# Side-chain substitutions in a minibinder against dCTP deaminase

The target is dCTP deaminase, with the sequence: MSTISDWQIAQLAQHQDLILPYNPEQVNPASYDVTLGPKILIEEQEGWREVDISIPGFHMGPGCFVLAHTVEVVKIPPYLECTFQLKSSRGREGYEHALAGYIDPGFEGQVTLELTNLNKYHWLPLQAGIRIGQLRFMKMDQPPARPYNLTGRYNRDLGGSAQQGLTEP

The starting binder has the sequence: GSLYKGVSDERIVEFLKDLMPNYTPKQFEAVIERLLDEGKKEAAVIYAKAFEELFGRPPSESIRRRYRR

Here is the predicted structure of the unmutated complex.
Amino acid sequence: MSTISDWQIAQLAQHQDLILPYNPEQVNPASYDVTLGPKILIEEQEGWREVDISIPGFHMGPGCFVLAHTVEVVKIPPYLECTFQLKSSRGREGYEHALAGYIDPGFEGQVTLELTNLNKYHWLPLQAGIRIGQLRFMKMDQPPARPYNLTGRYNRDLGGSAQQGLTEP
Amino acid sequence: GSLYKGVSDERIVEFLKDLMPNYTPKQFEAVIERLLDEGKKEAAVIYAKAFEELFGRPPSESIRRRYRR
Repeated sequence: MSTISDWQIAQLAQHQDLILPYNPEQVNPASYDVTLGPKILIEEQEGWREVDISIPGFHMGPGCFVLAHTVEVVKIPPYLECTFQLKSSRGREGYEHALAGYIDPGFEGQVTLELTNLNKYHWLPLQAGIRIGQLRFMKMDQPPARPYNLTGRYNRDLGGSAQQGLTEP
Repeated sequence: GSLYKGVSDERIVEFLKDLMPNYTPKQFEAVIERLLDEGKKEAAVIYAKAFEELFGRPPSESIRRRYRR
């Protein structure tokens, strides 16, 4: 099992739709930077509030919890698995991603994000298009017998994935 | 080609051979055809070389005509 590197990510993105849209400036040596999408769900006392954070954006107060998604759509082939991680600079600022960032072979869609502000006294901005985290892609030894794109009902659910997770049984 | 500075076509070919050995010839040819449909002739030539090294023959003549000079 091995992590694929910058030129390998670029090859798959440009020629096999691994990441859409593809921006070569977002490629790192062993990962790809992904950006925060414009629609978020903010957890409040009375439920969830949908907000468009394109302009002017939003500030998370201490302990604020939001559901969001990446701008980018991924199409994970059956021979790769994928992980999401916050960029280290975001972690140092107090952003936290609450759930495991594992993305199955065969998954197609935007990556769902569960974001919290861990600071006690500082507010954190959320603006559409910021580089919130990065994806790493690992080559599998063998493709799975039952890849996600054959079995997953969420595989082609693009946009609003955070809200959909709240409304499904 | 020119996808990434400092990376030879041969390295890309070896990567594709390592990544796509479970594709049938028909599935691999479909990827090449899509690249040609998108006007990505240089990429299609690289994929065709990987195809030939995996399957012991070049892609079909109809595909070869679209990237042969």

All structures and binding effects described here are computed rather than measured.

Trial 1. Binder L19, in helix 1, rests against target L12, Y79 and L80, while I46, in helix 3, has no lasting contact. When L19V and I46V are introduced, predicted binding improves, and both are carried forward. V19 keeps target Y79 and exchanges the leucines for K139; V46 stays off the interface. The smaller residue may fit better beside Y79, although an effect of V46 within the binder cannot be excluded.

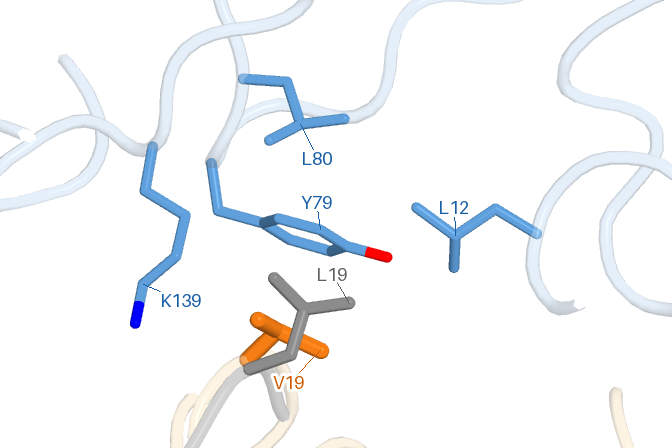
L19V is shown with the old side chain gray, the new one orange, and target L12, Y79, L80 and K139 blue. Only one of the repeated predictions is pictured each time, with dashes for its possible hydrogen bonds; the text counts only contacts that most of the models share.

Trial 2. Y4I and K40Y alter two binder loops, where Y4 lies against target W7 and A10, and K40 hydrogen-bonds to the backbone of target Q14. In their presence, predicted binding is greatly diminished, and neither is kept. Binder I4 meets target A10 and Q11, Y40 meets H15, and binder I12 leaves W7 and Q11. Although binder L3 gains contacts nearby, they probably cannot replace the lost aromatic packing and hydrogen bond.

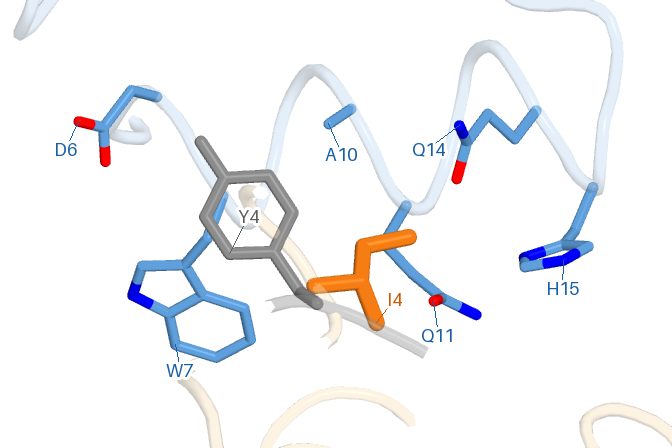
Y4I is shown with target D6, W7, A10, Q11, Q14 and H15.

Trial 3. The substitutions are V31L in helix 2, where valine grazes target H15, and A43R in helix 3, where alanine sits against the same histidine. Relative to the best design so far, predicted binding deteriorates, and the pair is dropped. L31 brushes target Q16, while R43 hydrogen-bonds to Q11 and H15, and binder F15 and K40 also gain contacts. These gains do not explain the result, though partly burying arginine's charge may be costly.

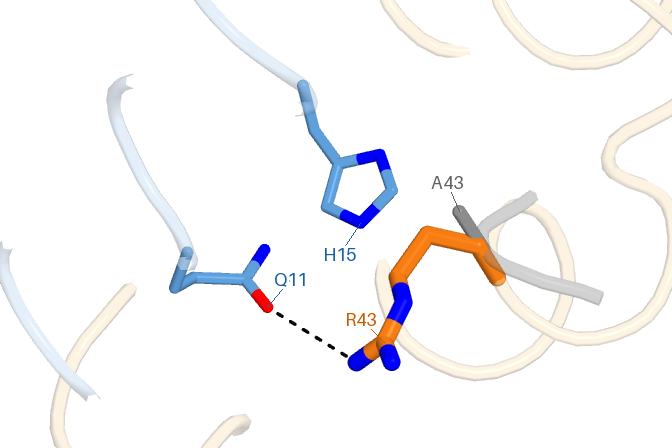
A43R is shown with target Q11 and H15.

Trial 4. Binder I12, in helix 1, touches target W7 and Q11, and K40 bonds to the target's Q14 backbone. Compared with the best design so far, I12L with K40R is predicted to bind far worse and is discarded. The variant cannot be placed reliably on the target. Both substitutions are conservative, so side-chain shape may matter closely at one or both sites.

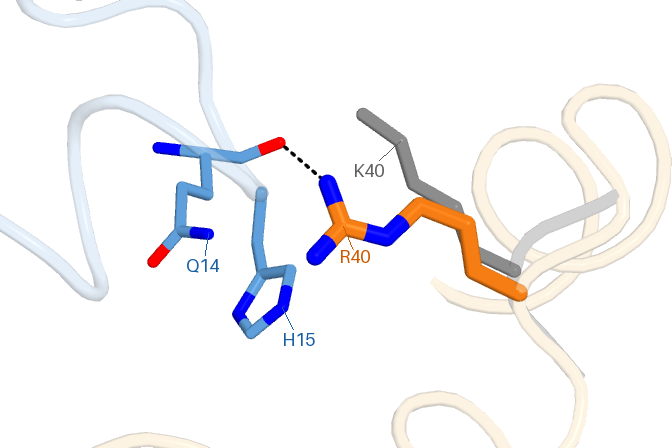
K40R is shown with target Q14 and H15.

Trial 5. Y4E replaces the binder ring that meets target W7 and A10, and V19W enlarges the residue beside target Y79 and K139. The predicted result is much poorer binding, so Y4 and V19 stay. No dependable binding arrangement emerges. Glutamate is plausibly a poor partner for a tryptophan face, and the bulky W19 may not fit, but the effects cannot be separated.

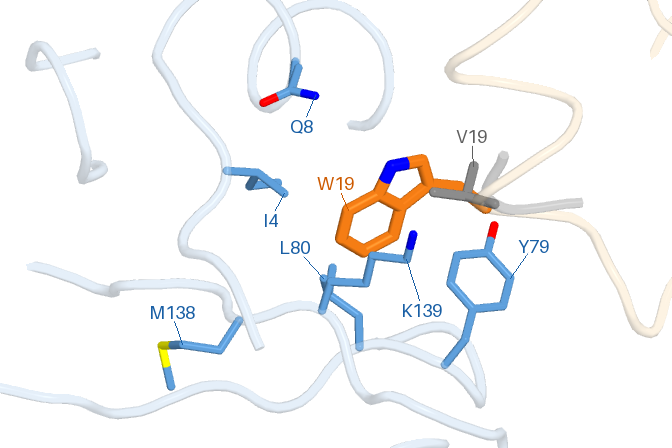
V19W is shown with target I4, Q8, Y79, L80, M138 and K139.

Trial 6. Binder D18, in helix 1, forms a salt bridge with target K139, and Y23, in the following loop, leans on target Y79. Introducing D18E and Y23V decreases predicted affinity, and neither is retained. E18 preserves the bridge and adds packing against K139, whereas V23 loses steady contact with the target. The missing contact between the tyrosines is the likelier cost.

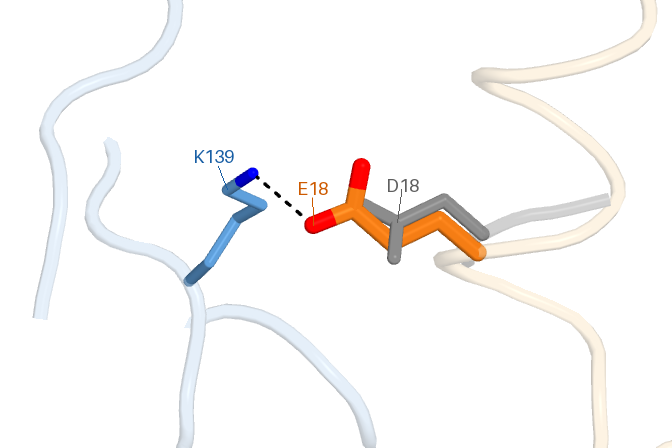
D18E is shown with target K139.

Trial 7. In helix 3, binder A43 and Y47 both touch target H15, and Y47 also lies against and hydrogen-bonds to Q16. When A43L and Y47F enter the best design so far, predicted binding weakens sharply, and they are set aside. The binder's position becomes uncertain. Phenylalanine lacks the hydroxyl needed for the hydrogen bond, and leucine may crowd the histidine; either could contribute.

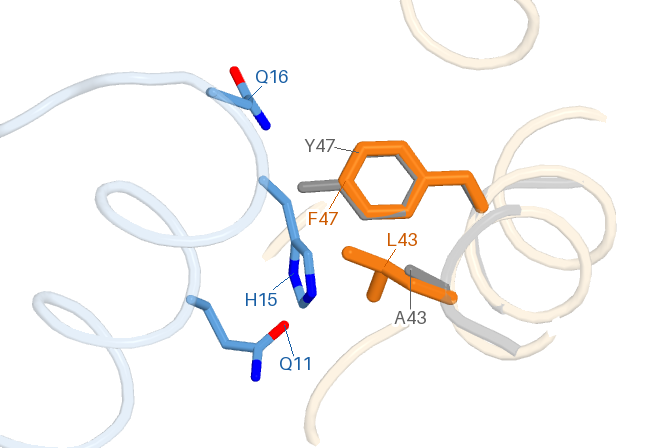
Y47F and A43L are laid onto the earlier design's pose, with target Q11, H15 and Q16.

Trial 8. L16Q changes a helix 1 leucine that only skims target Q16, and A43L again replaces the alanine against target H15. With both present, modelled binding appears diminished, and neither is kept. Binder Q16 hydrogen-bonds to target Q11 and Q16, L43 still touches H15, and binder Y4 and V31 gain contacts. However, binder I12 leaves target W7 and Q11, and K40 loses its bond to Q14. The new contacts apparently do not repay those displaced.

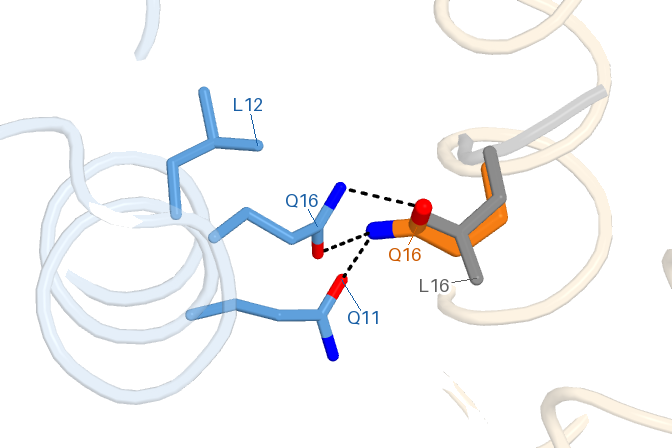
L16Q is shown with target Q11, L12 and Q16.

Trial 9. R11Y and F15L both fall in helix 1, where R11 lies along target W7 and F15 nestles among W7, Q8 and L12. Against the best design so far, predicted binding deteriorates severely, and the pair is dropped. The modelled complex is too uncertain to assign contacts. Altering two neighbors of W7 together may undo the fit around its broad ring.

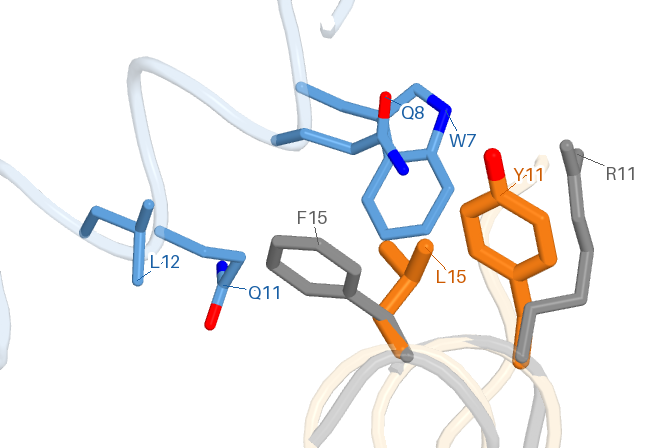
F15L and R11Y are laid onto the earlier design's pose, with target W7, Q8, Q11 and L12.

Trial 10. Y4R replaces the binder tyrosine at target W7 and A10, and F15H replaces the phenylalanine at W7, Q8 and L12. This variant is expected to bind far worse than the best design so far and is not retained. It finds no well-defined position on the target. Both replacements are more polar, which probably suits the nonpolar surface around W7 poorly.

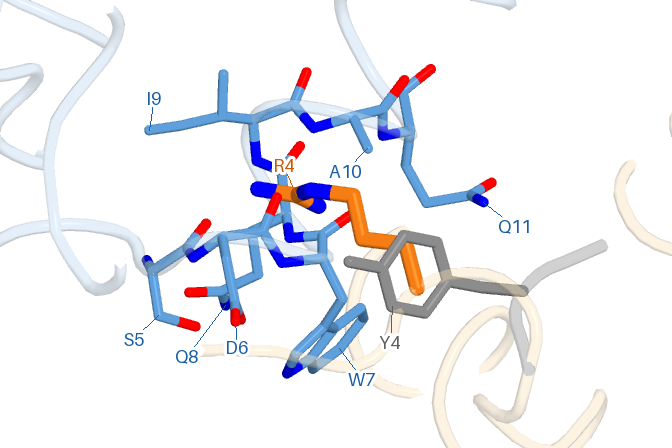
Y4R is laid onto the earlier design's pose, with target residues S5 through Q11.

Trial 11. L3R changes a binder loop residue touching target H15, while F15L again removes the ring that meets W7, Q8 and L12. The prediction is much poorer binding, so both are discarded. Again there is no trustworthy placement. The recurrence of F15L suggests that leucine cannot fill in for phenylalanine, although it has a companion substitution each time.

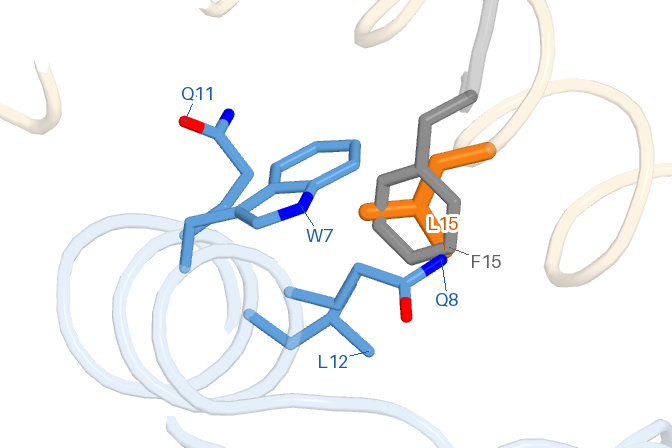
F15L is shown with target W7, Q8, Q11 and L12.

Trial 12. Binder V7, in the opening loop, touches target W7, and K40 reaches the backbone of target Q14. Introducing V7L and K40N greatly decreases predicted affinity, and neither is kept. How this variant would sit is unresolved. Asparagine may be too short to make lysine's hydrogen bond, and leucine may fit less neatly beside W7.

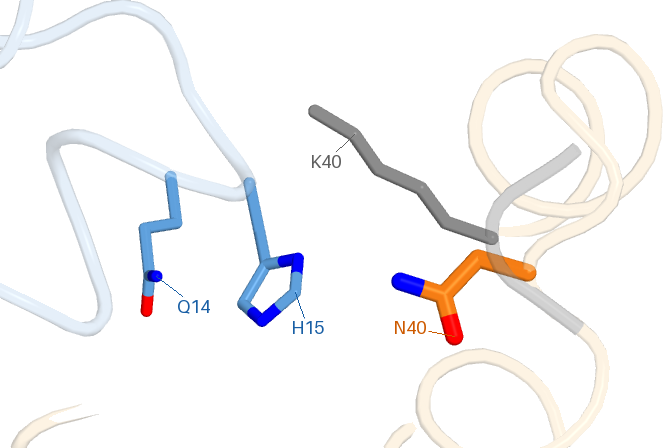
K40N is shown with target Q14 and H15.

Trial 13. Binder N22, at the end of helix 1, just reaches target P143, while K26, in helix 2, has no stable contact. When N22F and K26R are introduced, predicted binding improves greatly, and both join L19V and I46V in the best design so far. F22 settles against target P78, Y79, M140, Q142 and P143; binder Y23 gains P78, and V31 gains Q16. R26 remains off the interface. The gain probably comes from the ring covering a largely nonpolar patch, although N22F is not tested alone.

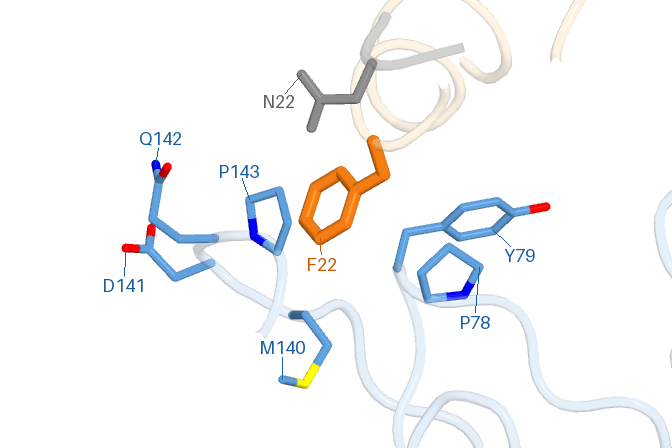
N22F is shown with target P78, Y79, M140, D141, Q142 and P143.

Trial 14. F15M puts a flexible chain in place of the binder ring at target W7, Q8 and L12, and L35A shortens a helix 2 residue resting on target H15. In their presence, modelled binding is severely diminished, and both are dropped. No reliable complex is obtained. Reducing nonpolar bulk at two separate sites may leave too little to hold the binder in place.

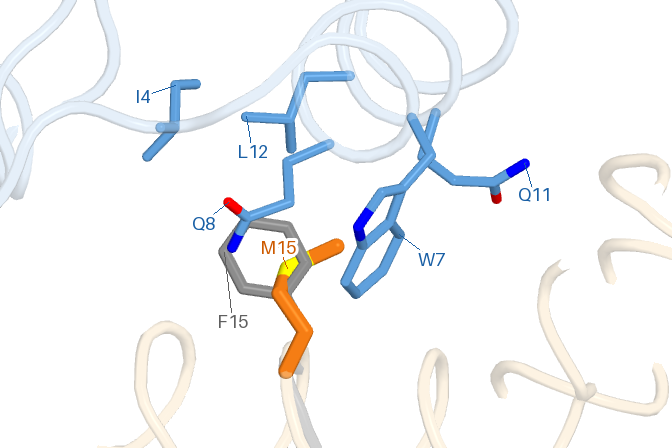
F15M is shown with target I4, W7, Q8, Q11 and L12.

Trial 15. M20A trims a helix 1 methionine that brushes target Q16 and Y79. R34E reverses a helix 2 charge that pairs with target D17 but lies near the positive K75. Relative to the best design so far, predicted binding deteriorates greatly, and neither is kept. Neither new residue holds a target contact, and binder F15 loses W7, although V19 and Y47 gain contacts. The salt bridge may be worth more than relief from K75, but losing methionine could also matter.

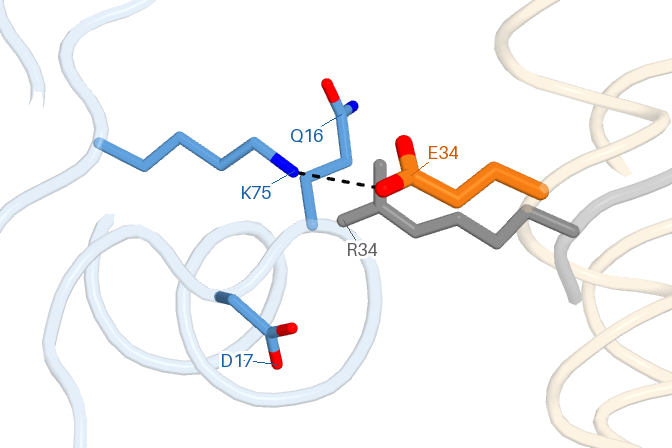
R34E is shown with target Q16, D17 and K75.

Trial 16. Binder L3 and L35 both lie against target H15, and L3 also makes a backbone hydrogen bond to target Q11. L3P with L35K is predicted to bind far worse than the best design so far and is discarded. P3 only grazes target Q14, while K35 stays against H15 and bonds to its backbone. Farther away, binder F22 loses P78 and M140, and Y23 loses P78. Disturbing the leucines around H15 may shift the whole binder.

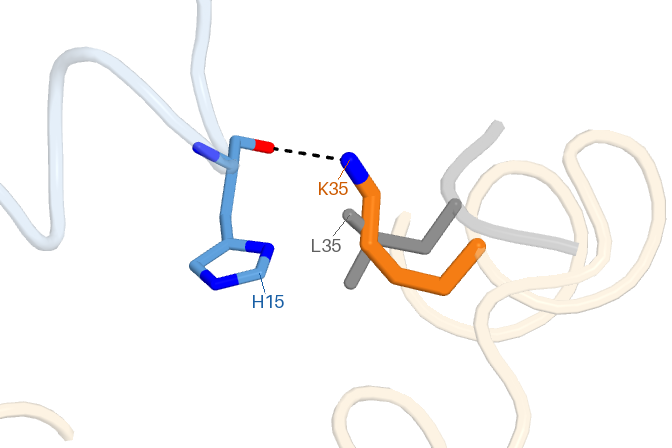
L35K is shown with target H15.

Trial 17. V7F enlarges the binder loop residue at target W7, and K40S shortens the one bonded to the target's Q14 backbone. The computed outcome is much poorer binding, so V7 and K40 stay. Neither F7 nor S40 maintains contact with the target. The ring may be unable to occupy valine's niche, and serine probably cannot span the distance to Q14.

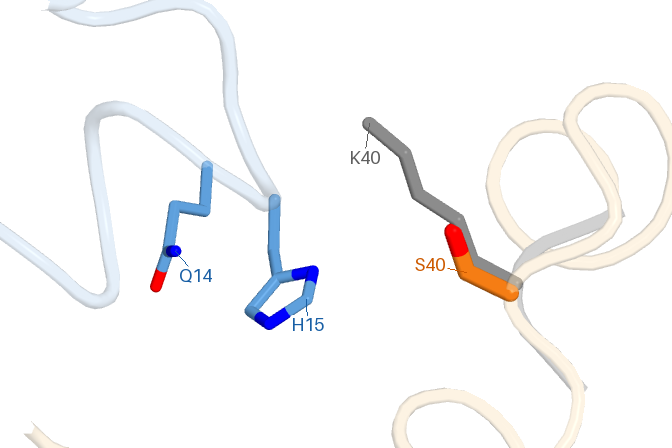
K40S is shown with target Q14 and H15.

Trial 18. Binder V19 touches target Y79, and F22 covers P78, Y79, M140, Q142 and P143. Introducing V19I and F22G sharply decreases predicted affinity, and neither is retained. I19 keeps Y79 and adds K139, but G22 holds no contact, and binder V31 loses target Q16. The loss most plausibly reflects the missing ring, perhaps compounded by glycine's tendency to loosen a helix.

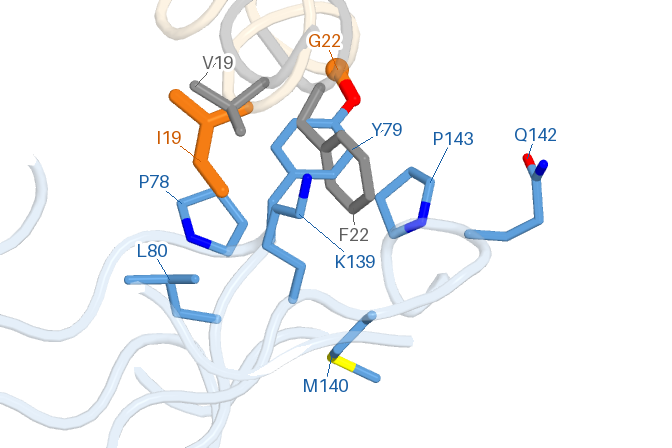
F22G and V19I are shown with target P78, Y79, L80, K139, M140, Q142 and P143.

Trial 19. F15Y adds a hydroxyl to the binder ring at target W7, Q8 and L12, and D18E lengthens the partner of target K139. When both enter the best design so far, predicted binding is greatly weakened, and they are dropped. Y15 keeps W7 and Q8 but loses L12, E18 keeps the salt bridge, and binder Y47 gains a bond to Q11. Because the bridge survives, the likelier cause is a hydroxyl poorly accommodated near the nonpolar L12.

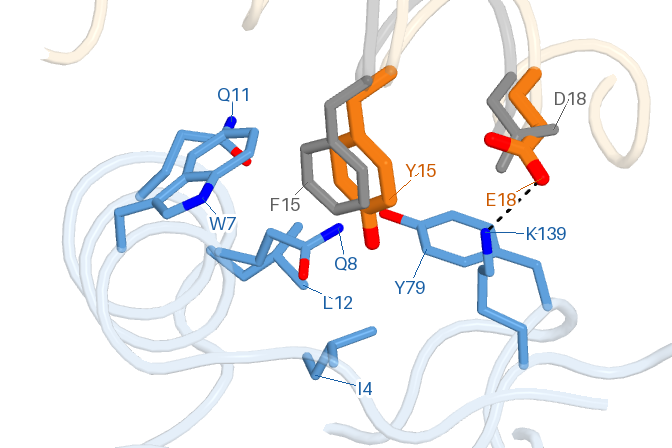
F15Y and D18E are shown with target W7, Q8, L12 and K139 among their neighbors.

The best design overall comes from trial 13. It carries L19V, N22F, K26R and I46V, and is predicted to bind far better than the starting binder.

Its sequence is: GSLYKGVSDERIVEFLKDVMPFYTPRQFEAVIERLLDEGKKEAAVVYAKAFEELFGRPPSESIRRRYRR

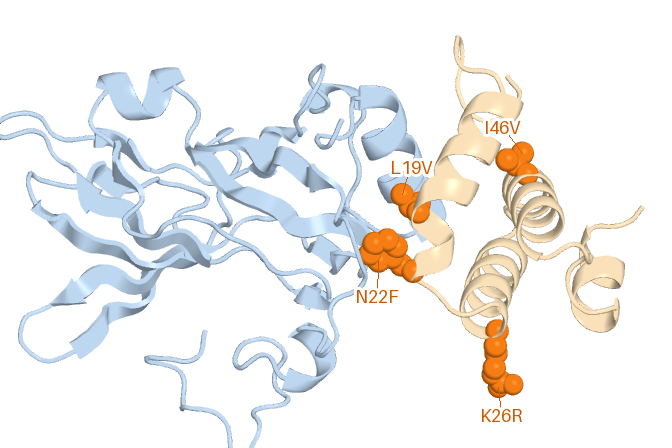
The whole final complex is shown with the target pale blue, the binder pale orange, and side chains that differ from the start as orange spheres.

The predictions favor a binder that covers three areas of this target, although paired substitutions make each positional preference an inference. At the patch formed by target P78, Y79, M140, Q142 and P143, they favor phenylalanine at binder position 22, supported by aromatic Y23 and compact V19. Around target W7 and L12, they favor phenylalanine at position 15, with binder Y4, V7, R11 and I12 enclosing the tryptophan. Every variant with leucine, histidine, methionine or tyrosine at 15 is predicted to bind far worse. Around target H15 and Q16, they favor leucines at binder positions 3 and 35, a small alanine at 43 and a hydrogen-bonding tyrosine at 47.

The favored polar links run from binder D18 to target K139, from R34 to D17, and from K40 to the Q14 backbone. The predictions argue against reversing the charge at 34, replacing the lysine at 40, enlarging positions 7 or 43, and putting polar side chains in place of the nonpolar packing residues. Extra hydrogen bonds repeatedly accompany poorer predicted binding, whereas the largest gain comes with a new aromatic contact that leaves the established interface essentially intact.